The starting design is a helical minibinder of 94 residues, set against a glyoxalase/fosfomycin resistance/dioxygenase domain-containing protein from Ectothiorhodospiraceae.

Target: MSARRQGDPWMPASDYGRSLAESGQAIGFNLIVDDIAGALPFHLEVLDANLVYHDPDIAVLQRQGAQWMLHARHTYDSHPWHPTLVSELQRGVGAELRLFGRDADEAEAAARKLGFRILQGSADKPHGLREVFIVDRDGFVWAIGKACAR

Starting design: MTADDYHRAFQYALVENPEAFRALQEALGGSMKAMAKFMTELRRELRKAGPKYAKKFYEFLKEDPKEFIKTLKKYYEQGKGYVRRFVEYVKRRQ

Predicted structure:
């Protein structure tokens, strides 16, 4: 019997995990964020994602068949990773999250409007992608773009 | 504002109204798969309808969330194509 998170009377903890496991994706991510409400604007506006589920503990985002999760930091308070998560080190160091199919110039415009840090503005890459590199509120680096126009 | 802007505003309206968000999920059978499909199909249908009707759709949720959910559930129970038919209903709604 799966554990239920406090304050979620409608969705057993196993249902969101099962939904992701059954989505056809071989890889999934829990991005650990300070809080759900503060993290959402980046995902909704810069990534142009759909919000499938949210509560104070988690959010499930979806775009073009891919799903990913956010977890609020407090859900990890008893987790072995907690000391690292509360340190001053930037989260996401050593990983670059890549979102395909979103227009880089539109993502860049949204990021500038909302005040997110842009590491590198939209540019055509030699291998045929136009991409922008943006840091979300919690410090994760996203490479966002799609195939260049010919 | 574009249709995508109103789709995003619709999502913020759900974030700001957790009771409506939960009721929407329940109307779709409590399934995250159905919710994801609804959001994807809605974006497509609002793009087809254009910004004027995407605004009208968003305003329906904001102004009368209970009637919005009740009506959505009726269309969901009709099966495949329900999002398109619901958007068409809203376009004609007073």

The binder's first helix lies against target L40, L44 and E45, its second meets the W10 loop and the strand from L51 to H54, and its third reaches N50, V52, V60 and Q62. The first and third both pair with target D48. Every structure and binding outcome here is a prediction, with no experimental affinity data behind it. Each variant is built on the incumbent, the best design so far, and compared with it.

## Alanine at 43

Binder R43, in helix 3, forms a salt bridge with target D48 and a hydrogen bond to N50. After R43A, is the binder predicted to bind more or less avidly?

Far less avidly, it seems. The complex can no longer be modelled with confidence. Alanine offers neither charge nor a side-chain hydrogen bond, which suggests that these polar links anchor the binder.

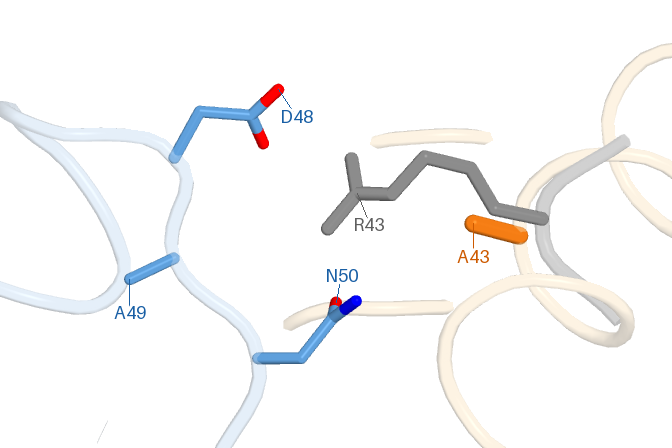
R43A beside target D48 and N50, with the old side chain gray, the new one orange and target residues blue. Dashes in these pictures mark polar contacts in a single prediction; the text counts only contacts that most of the models share.

## Phenylalanine at 36

Binder A36, in helix 3, rests against target Q62. How does A36F affect the computed favourability of binding?

It goes down. The ring reaches target V52, V60, Q62 and Q67, and contacts appear elsewhere too, so lost contact is no explanation. The site may be too tight for a bulky residue.

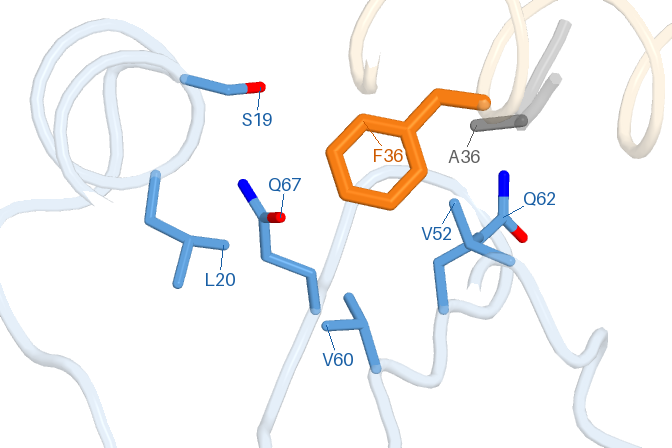
A36F near target V52, V60, Q62 and Q67.

## Phenylalanine at 26

Binder E26, in helix 2, has no lasting contact with the target. Where is the E26F variant predicted to land relative to the incumbent?

About on par. F26 leans on target D8 and P9, but covering this loop apparently adds little. The starting design stays.

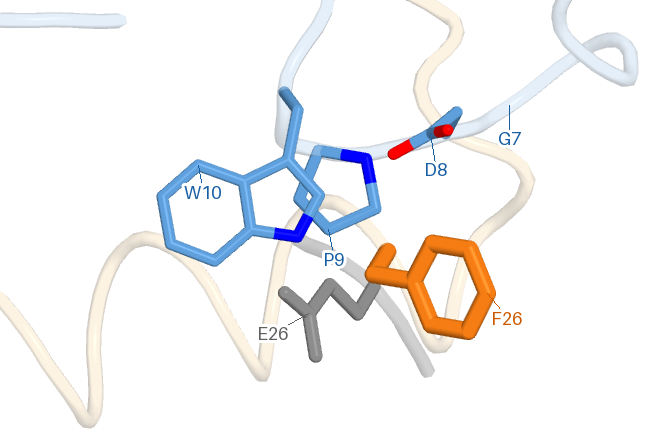
E26F beside target D8, P9 and W10.

## Valine at 11, phenylalanine at 26

Binder Q11, in helix 1, hydrogen-bonds to the backbone of target L51, while E26 is unengaged. Do Q11V and E26F together make a better predicted binder?

No, a worse one. V11 touches target L44 and F26 touches W10, but the bond to L51 is gone. Since E26F alone is about neutral, the likelier culprit is valine, whose side chain cannot hydrogen-bond to a strand.

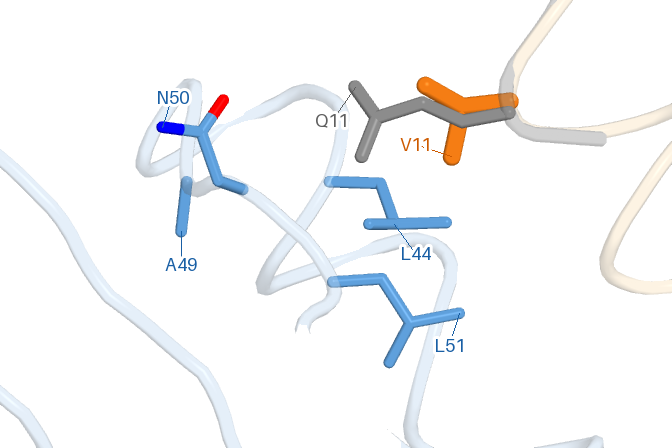
Q11V near target L44, N50 and L51.

## Leucine at 43

Binder R43 links to target D48 and N50. Would the R43L variant be expected to bind more weakly than the incumbent, or more strongly?

Much more weakly, most likely, and no reliable binding arrangement emerges. Leucine supplies more bulk than alanine and fares as poorly, pointing to a need for charge or hydrogen bonding.

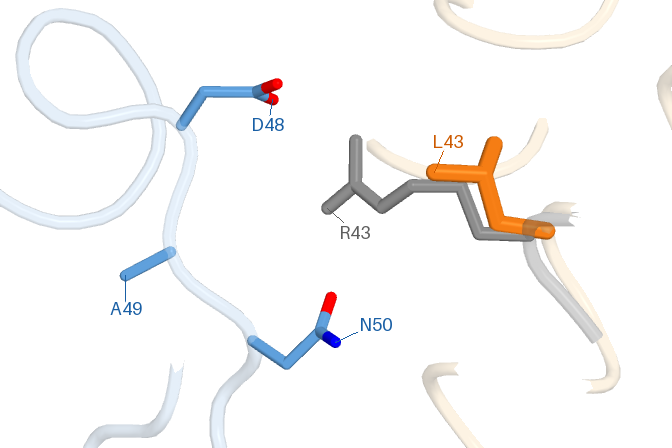
R43L beside target D48, A49 and N50.

## Histidine at 8

Binder R8, in helix 1, pairs with target D48, lies against E45 and hydrogen-bonds to the L44 backbone, though it is near the like charge of R102. How should the R8H variant rank in predicted binding?

Far below the incumbent, with its placement on the target uncertain. Histidine is shorter and mostly neutral, so it probably cannot serve this acidic patch.

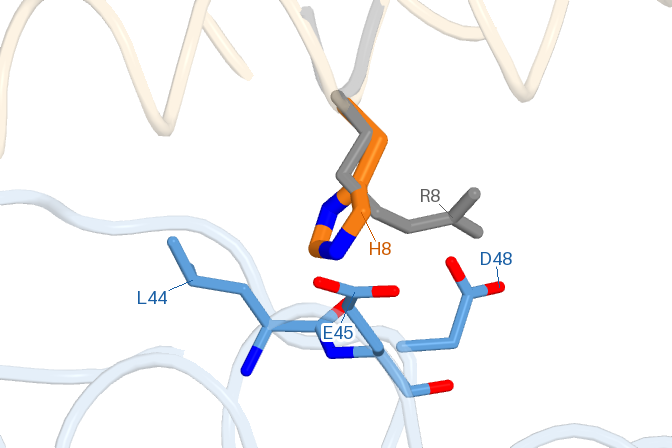
R8H, with the variant laid onto the earlier design's pose, near target L44, E45 and D48.

## Serine at 40

Binder T40, in helix 3, only grazes target N50 and Q62. After T40S, is predicted binding more or less avid?

Apparently neither; it looks about unchanged. S40 hydrogen-bonds to target Q62, but that bond may merely replace one to water. The substitution is not kept.

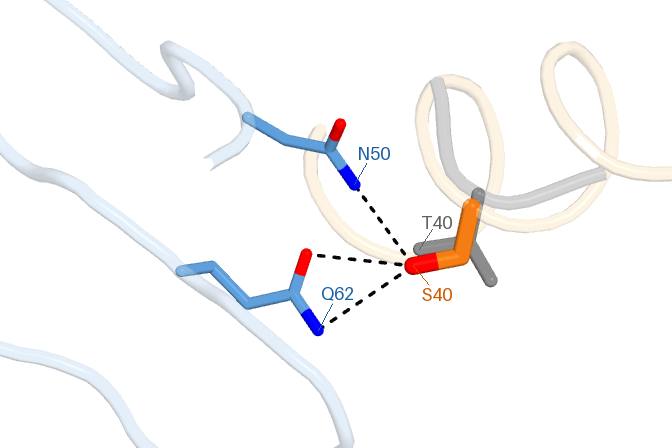
T40S beside target N50 and Q62.

## Methionine at 22, lysine at 47

Binder R22, in helix 2, lies against target W10, and R47, in helix 3, makes no sustained contact. What do R22M and R47K do to the computed favourability of binding?

It falls. M22 spreads over target R4, P9 and W10, while K47 stays clear. These contacts do not explain the decline, and neither substitution can be singled out.

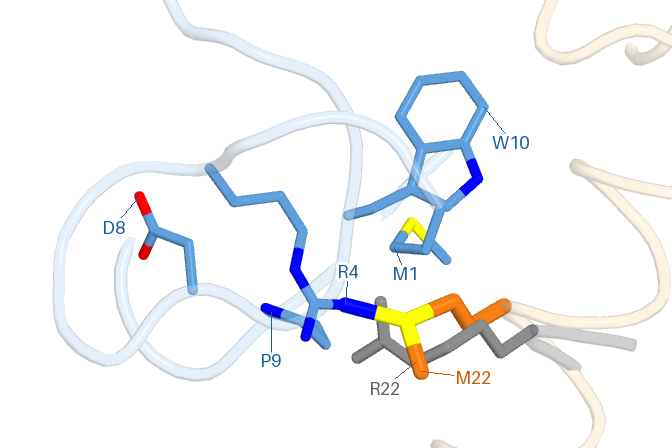
R22M near target R4, P9 and W10.

## Phenylalanine at 25

Binder Q25, in helix 2, just brushes target V52 and Y53. Where does the Q25F variant land in the predictions?

Above the incumbent, which it replaces. F25 settles against target W10, M11 and Y53, and binder Y12 gains contact with target P41. A ring plausibly suits these aromatic and nonpolar neighbours better than an amide, burying surface that glutamine leaves uncovered.

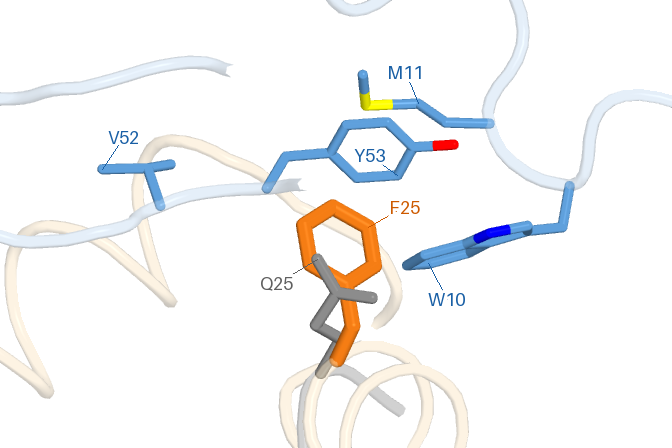
Q25F among target W10, M11, V52 and Y53.

## Leucine at 21

In the new incumbent, F21 of helix 2 contacts target W10, L51, Y53 and H54. Does F21L make a better binder in the model?

No, a worse one. L21 keeps target W10 and H54 but loses L51 and Y53. It probably covers less of the strand and offers no polar bond in exchange.

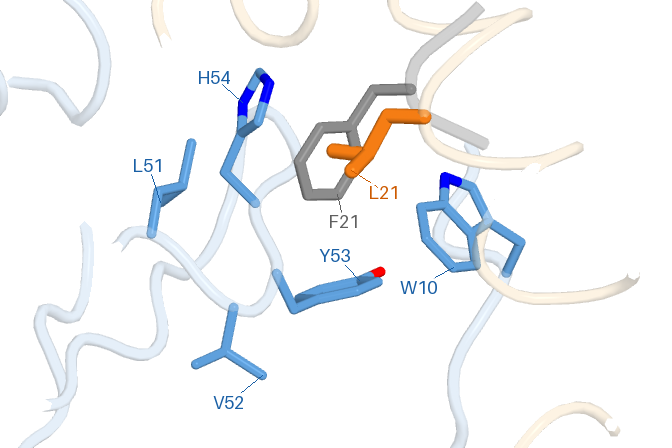
F21L near target W10, L51, Y53 and H54.

## Phenylalanine at 32, isoleucine at 40

In helix 3, binder M32 sits among target M11, Y16, V52, Y53 and V60, and T40 now hydrogen-bonds to Q62. With M32F and T40I, would predicted binding be weaker or stronger?

Stronger, most likely, and both are carried forward alongside Q25F. F32 keeps all those neighbours except target M11, while I40 trades the hydrogen bond for packing against Q62. A rigid ring may fill the hydrophobic patch better, but the credit belongs to the pair.

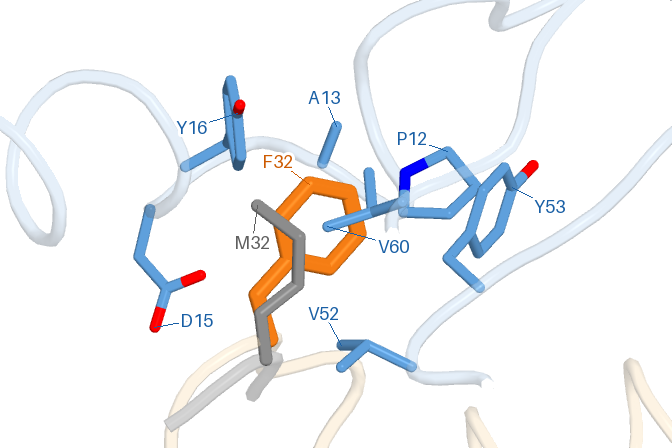
M32F among target Y16, V52, Y53 and V60.

## Serine at 15

Binder V15, in helix 1, rests on target L40. How should the V15S variant rank against the incumbent in predicted binding?

Roughly level, so valine stays. S15 only skims target L40, L44, L51 and H54. Binder Q11 gains a hydrogen bond to target N50 as binder Y12 loses its bond to E45. The changes may offset one another, or valine may contribute little.

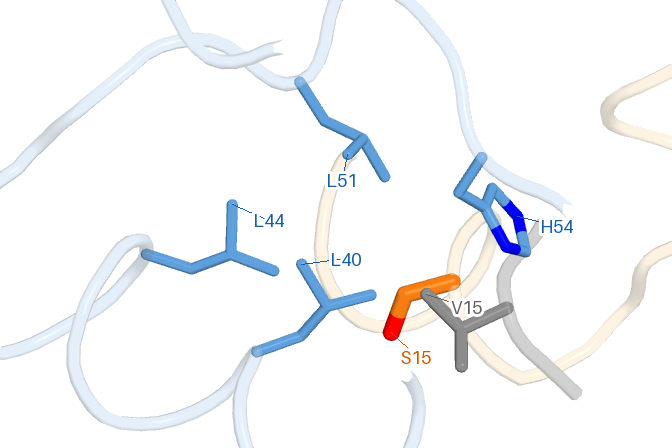
V15S near target L40, L44, L51 and H54.

## Leucine at 21, isoleucine at 36

Binder F21 now contacts target Y53 and H54, and A36 touches V52. After F21L and A36I, is the binder predicted to bind more or less avidly?

Far less avidly, it seems. L21 keeps both neighbours and I36 adds target Q62 and Q67, but binder Q11 loses its bond to target L51 and binder F25 leaves Y53. F21L already hurts alone; extra bulk at 36 may compound that by displacing the binder.

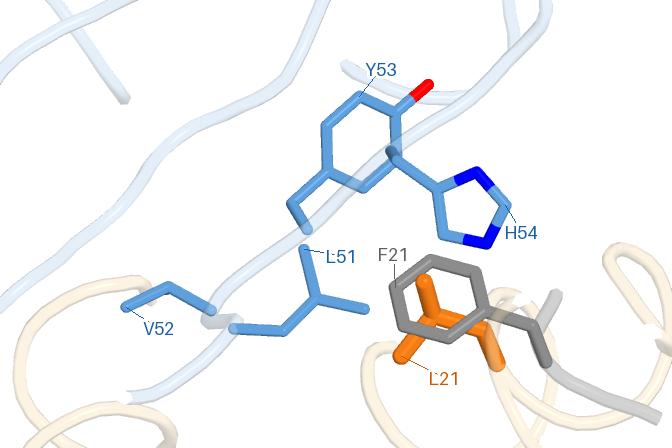
F21L beside target V52, Y53 and H54.

## Arginine at 11

Binder Q11 touches target L44 and hydrogen-bonds to the L51 backbone. How does Q11R affect the computed favourability of binding?

It goes down. R11 forms a salt bridge with target D48 and bonds to the backbones of L44 and A49, but abandons L51. Valine loses that same bond, suggesting that glutamine's fit to the strand is worth more than added charge.

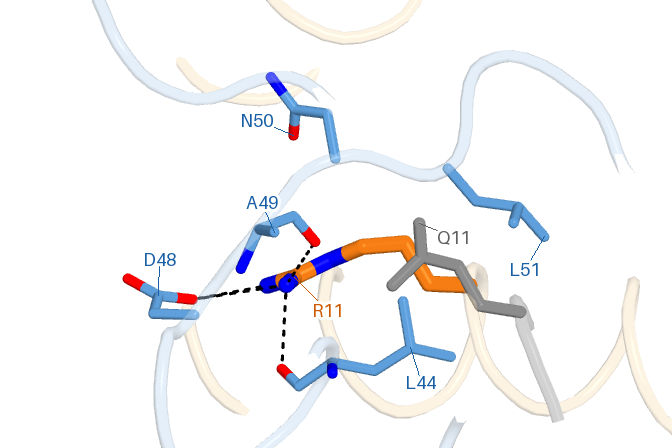
Q11R near target L44, D48, A49 and L51.

## Valine at 21, lysine at 43

Binder F21 lies against target Y53 and H54, while R43 pairs with D48. Where is the variant with F21V and R43K predicted to land?

Below the incumbent. V21 keeps both neighbours and K43 keeps the salt bridge, though binder M39 loses contact with target N50. A smaller nonpolar residue at 21 may again be costly, but lysine could share the blame.

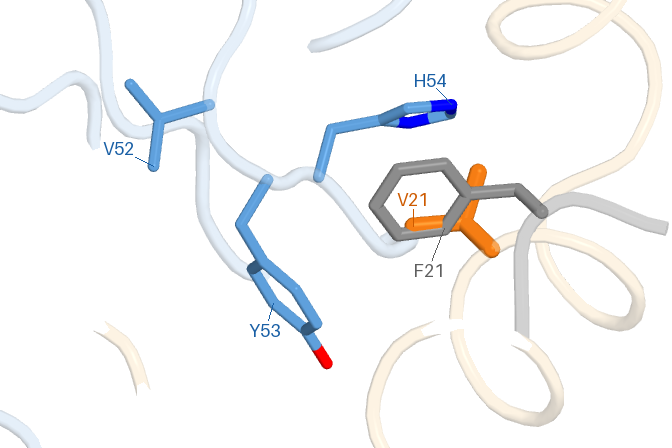
F21V beside target V52, Y53 and H54.

## Asparagine at 21

The ring of binder F21 meets target Y53 and H54. Does F21N make this a better predicted binder?

No, it is much the same, and phenylalanine stays. N21 gives up target Y53 but hydrogen-bonds to both the backbone and side chain of H54, and binder R22 pairs with target D8. These polar links plausibly make up for the ring in a way leucine and valine cannot.

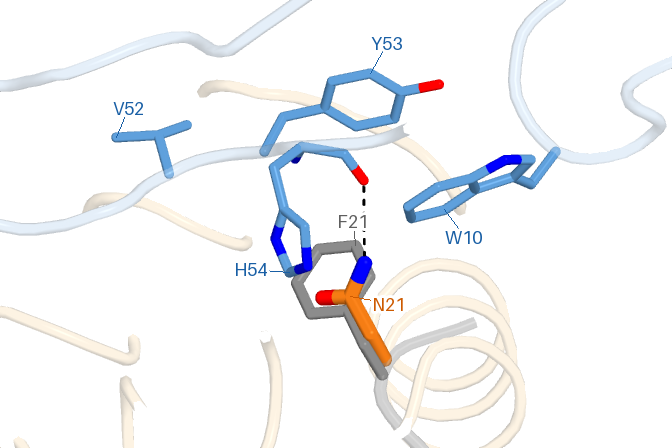
F21N near target W10, Y53 and H54.

## Arginine at 12

Binder Y12, in helix 1, lies over target P41, L44 and E45 and hydrogen-bonds to E45. Would the Y12R variant be expected to bind more weakly or more strongly?

Much more strongly, most likely, and it becomes the incumbent. R12 still touches target P41 and forms a salt bridge with E45, which binder R8 now pairs with too. Binder Q11 adds a bond to the target's A49 backbone. A positive charge probably complements this acidic helix end better than tyrosine's hydroxyl.

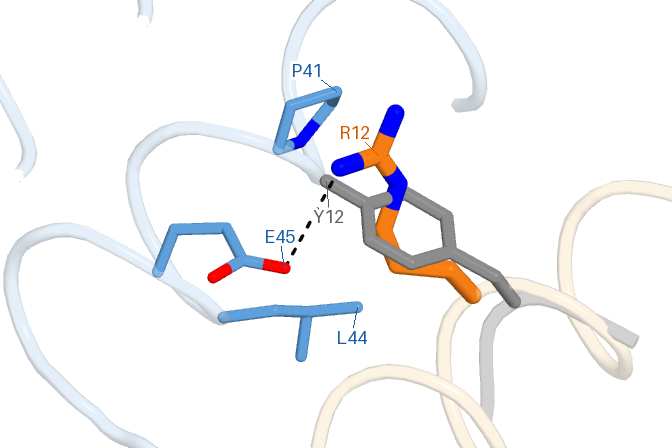
Y12R beside target P41, L44 and E45.

## Glutamine at 22

Binder R22 rests against target W10. How should the R22Q variant rank in predicted binding?

About level with the incumbent, which stays. Q22 makes only glancing contact with target Y53, and both it and binder F25 lose W10. Contact with that tryptophan seems dispensable here.

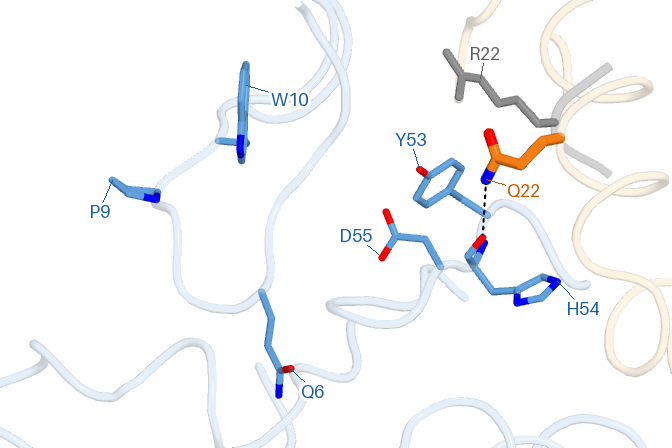
R22Q near target W10, Y53 and H54.

## What the target favours

The best design overall carries Y12R, Q25F, M32F and T40I. It is predicted to bind far better than the start, through a confidently modelled interface.

Final design: MTADDYHRAFQRALVENPEAFRALFEALGGSFKAMAKFMIELRRELRKAGPKYAKKFYEFLKEDPKEFIKTLKKYYEQGKGYVRRFVEYVKRRQ

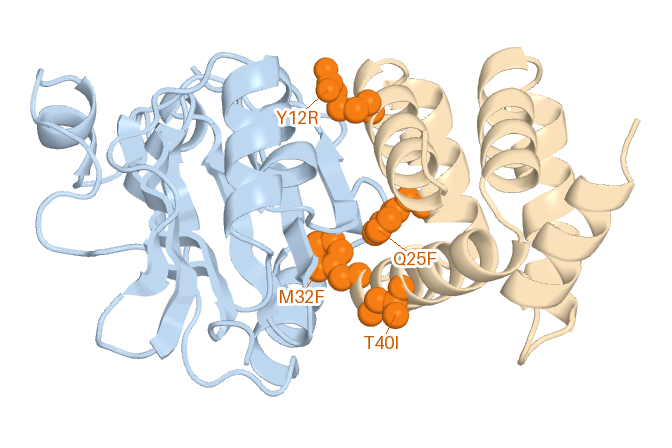
The whole final complex, with the target pale blue, the binder pale orange and side chains that differ from the start as orange spheres.

The predictions favour arginines at binder positions 8, 12 and 43, facing target E45 and D48. Between these sites they prefer glutamine at 11, bonded to the backbone of the target's L51 strand, over valine or another arginine.

They also favour aromatic cover for the surface around target Y53: phenylalanine at binder 25, and at 32, where it meets target Y16, L20, V52 and V60 and is supported only together with isoleucine at 40. Binder position 21 accepts either phenylalanine or an asparagine that bonds to target H54. Serine at 15, glutamine at 22 and phenylalanine at 26 change little.

The predictions argue against removing the charge at binder 8 or 43, placing smaller aliphatic residues at 21, enlarging the alanine at 36, or assuming that more contacts mean tighter binding.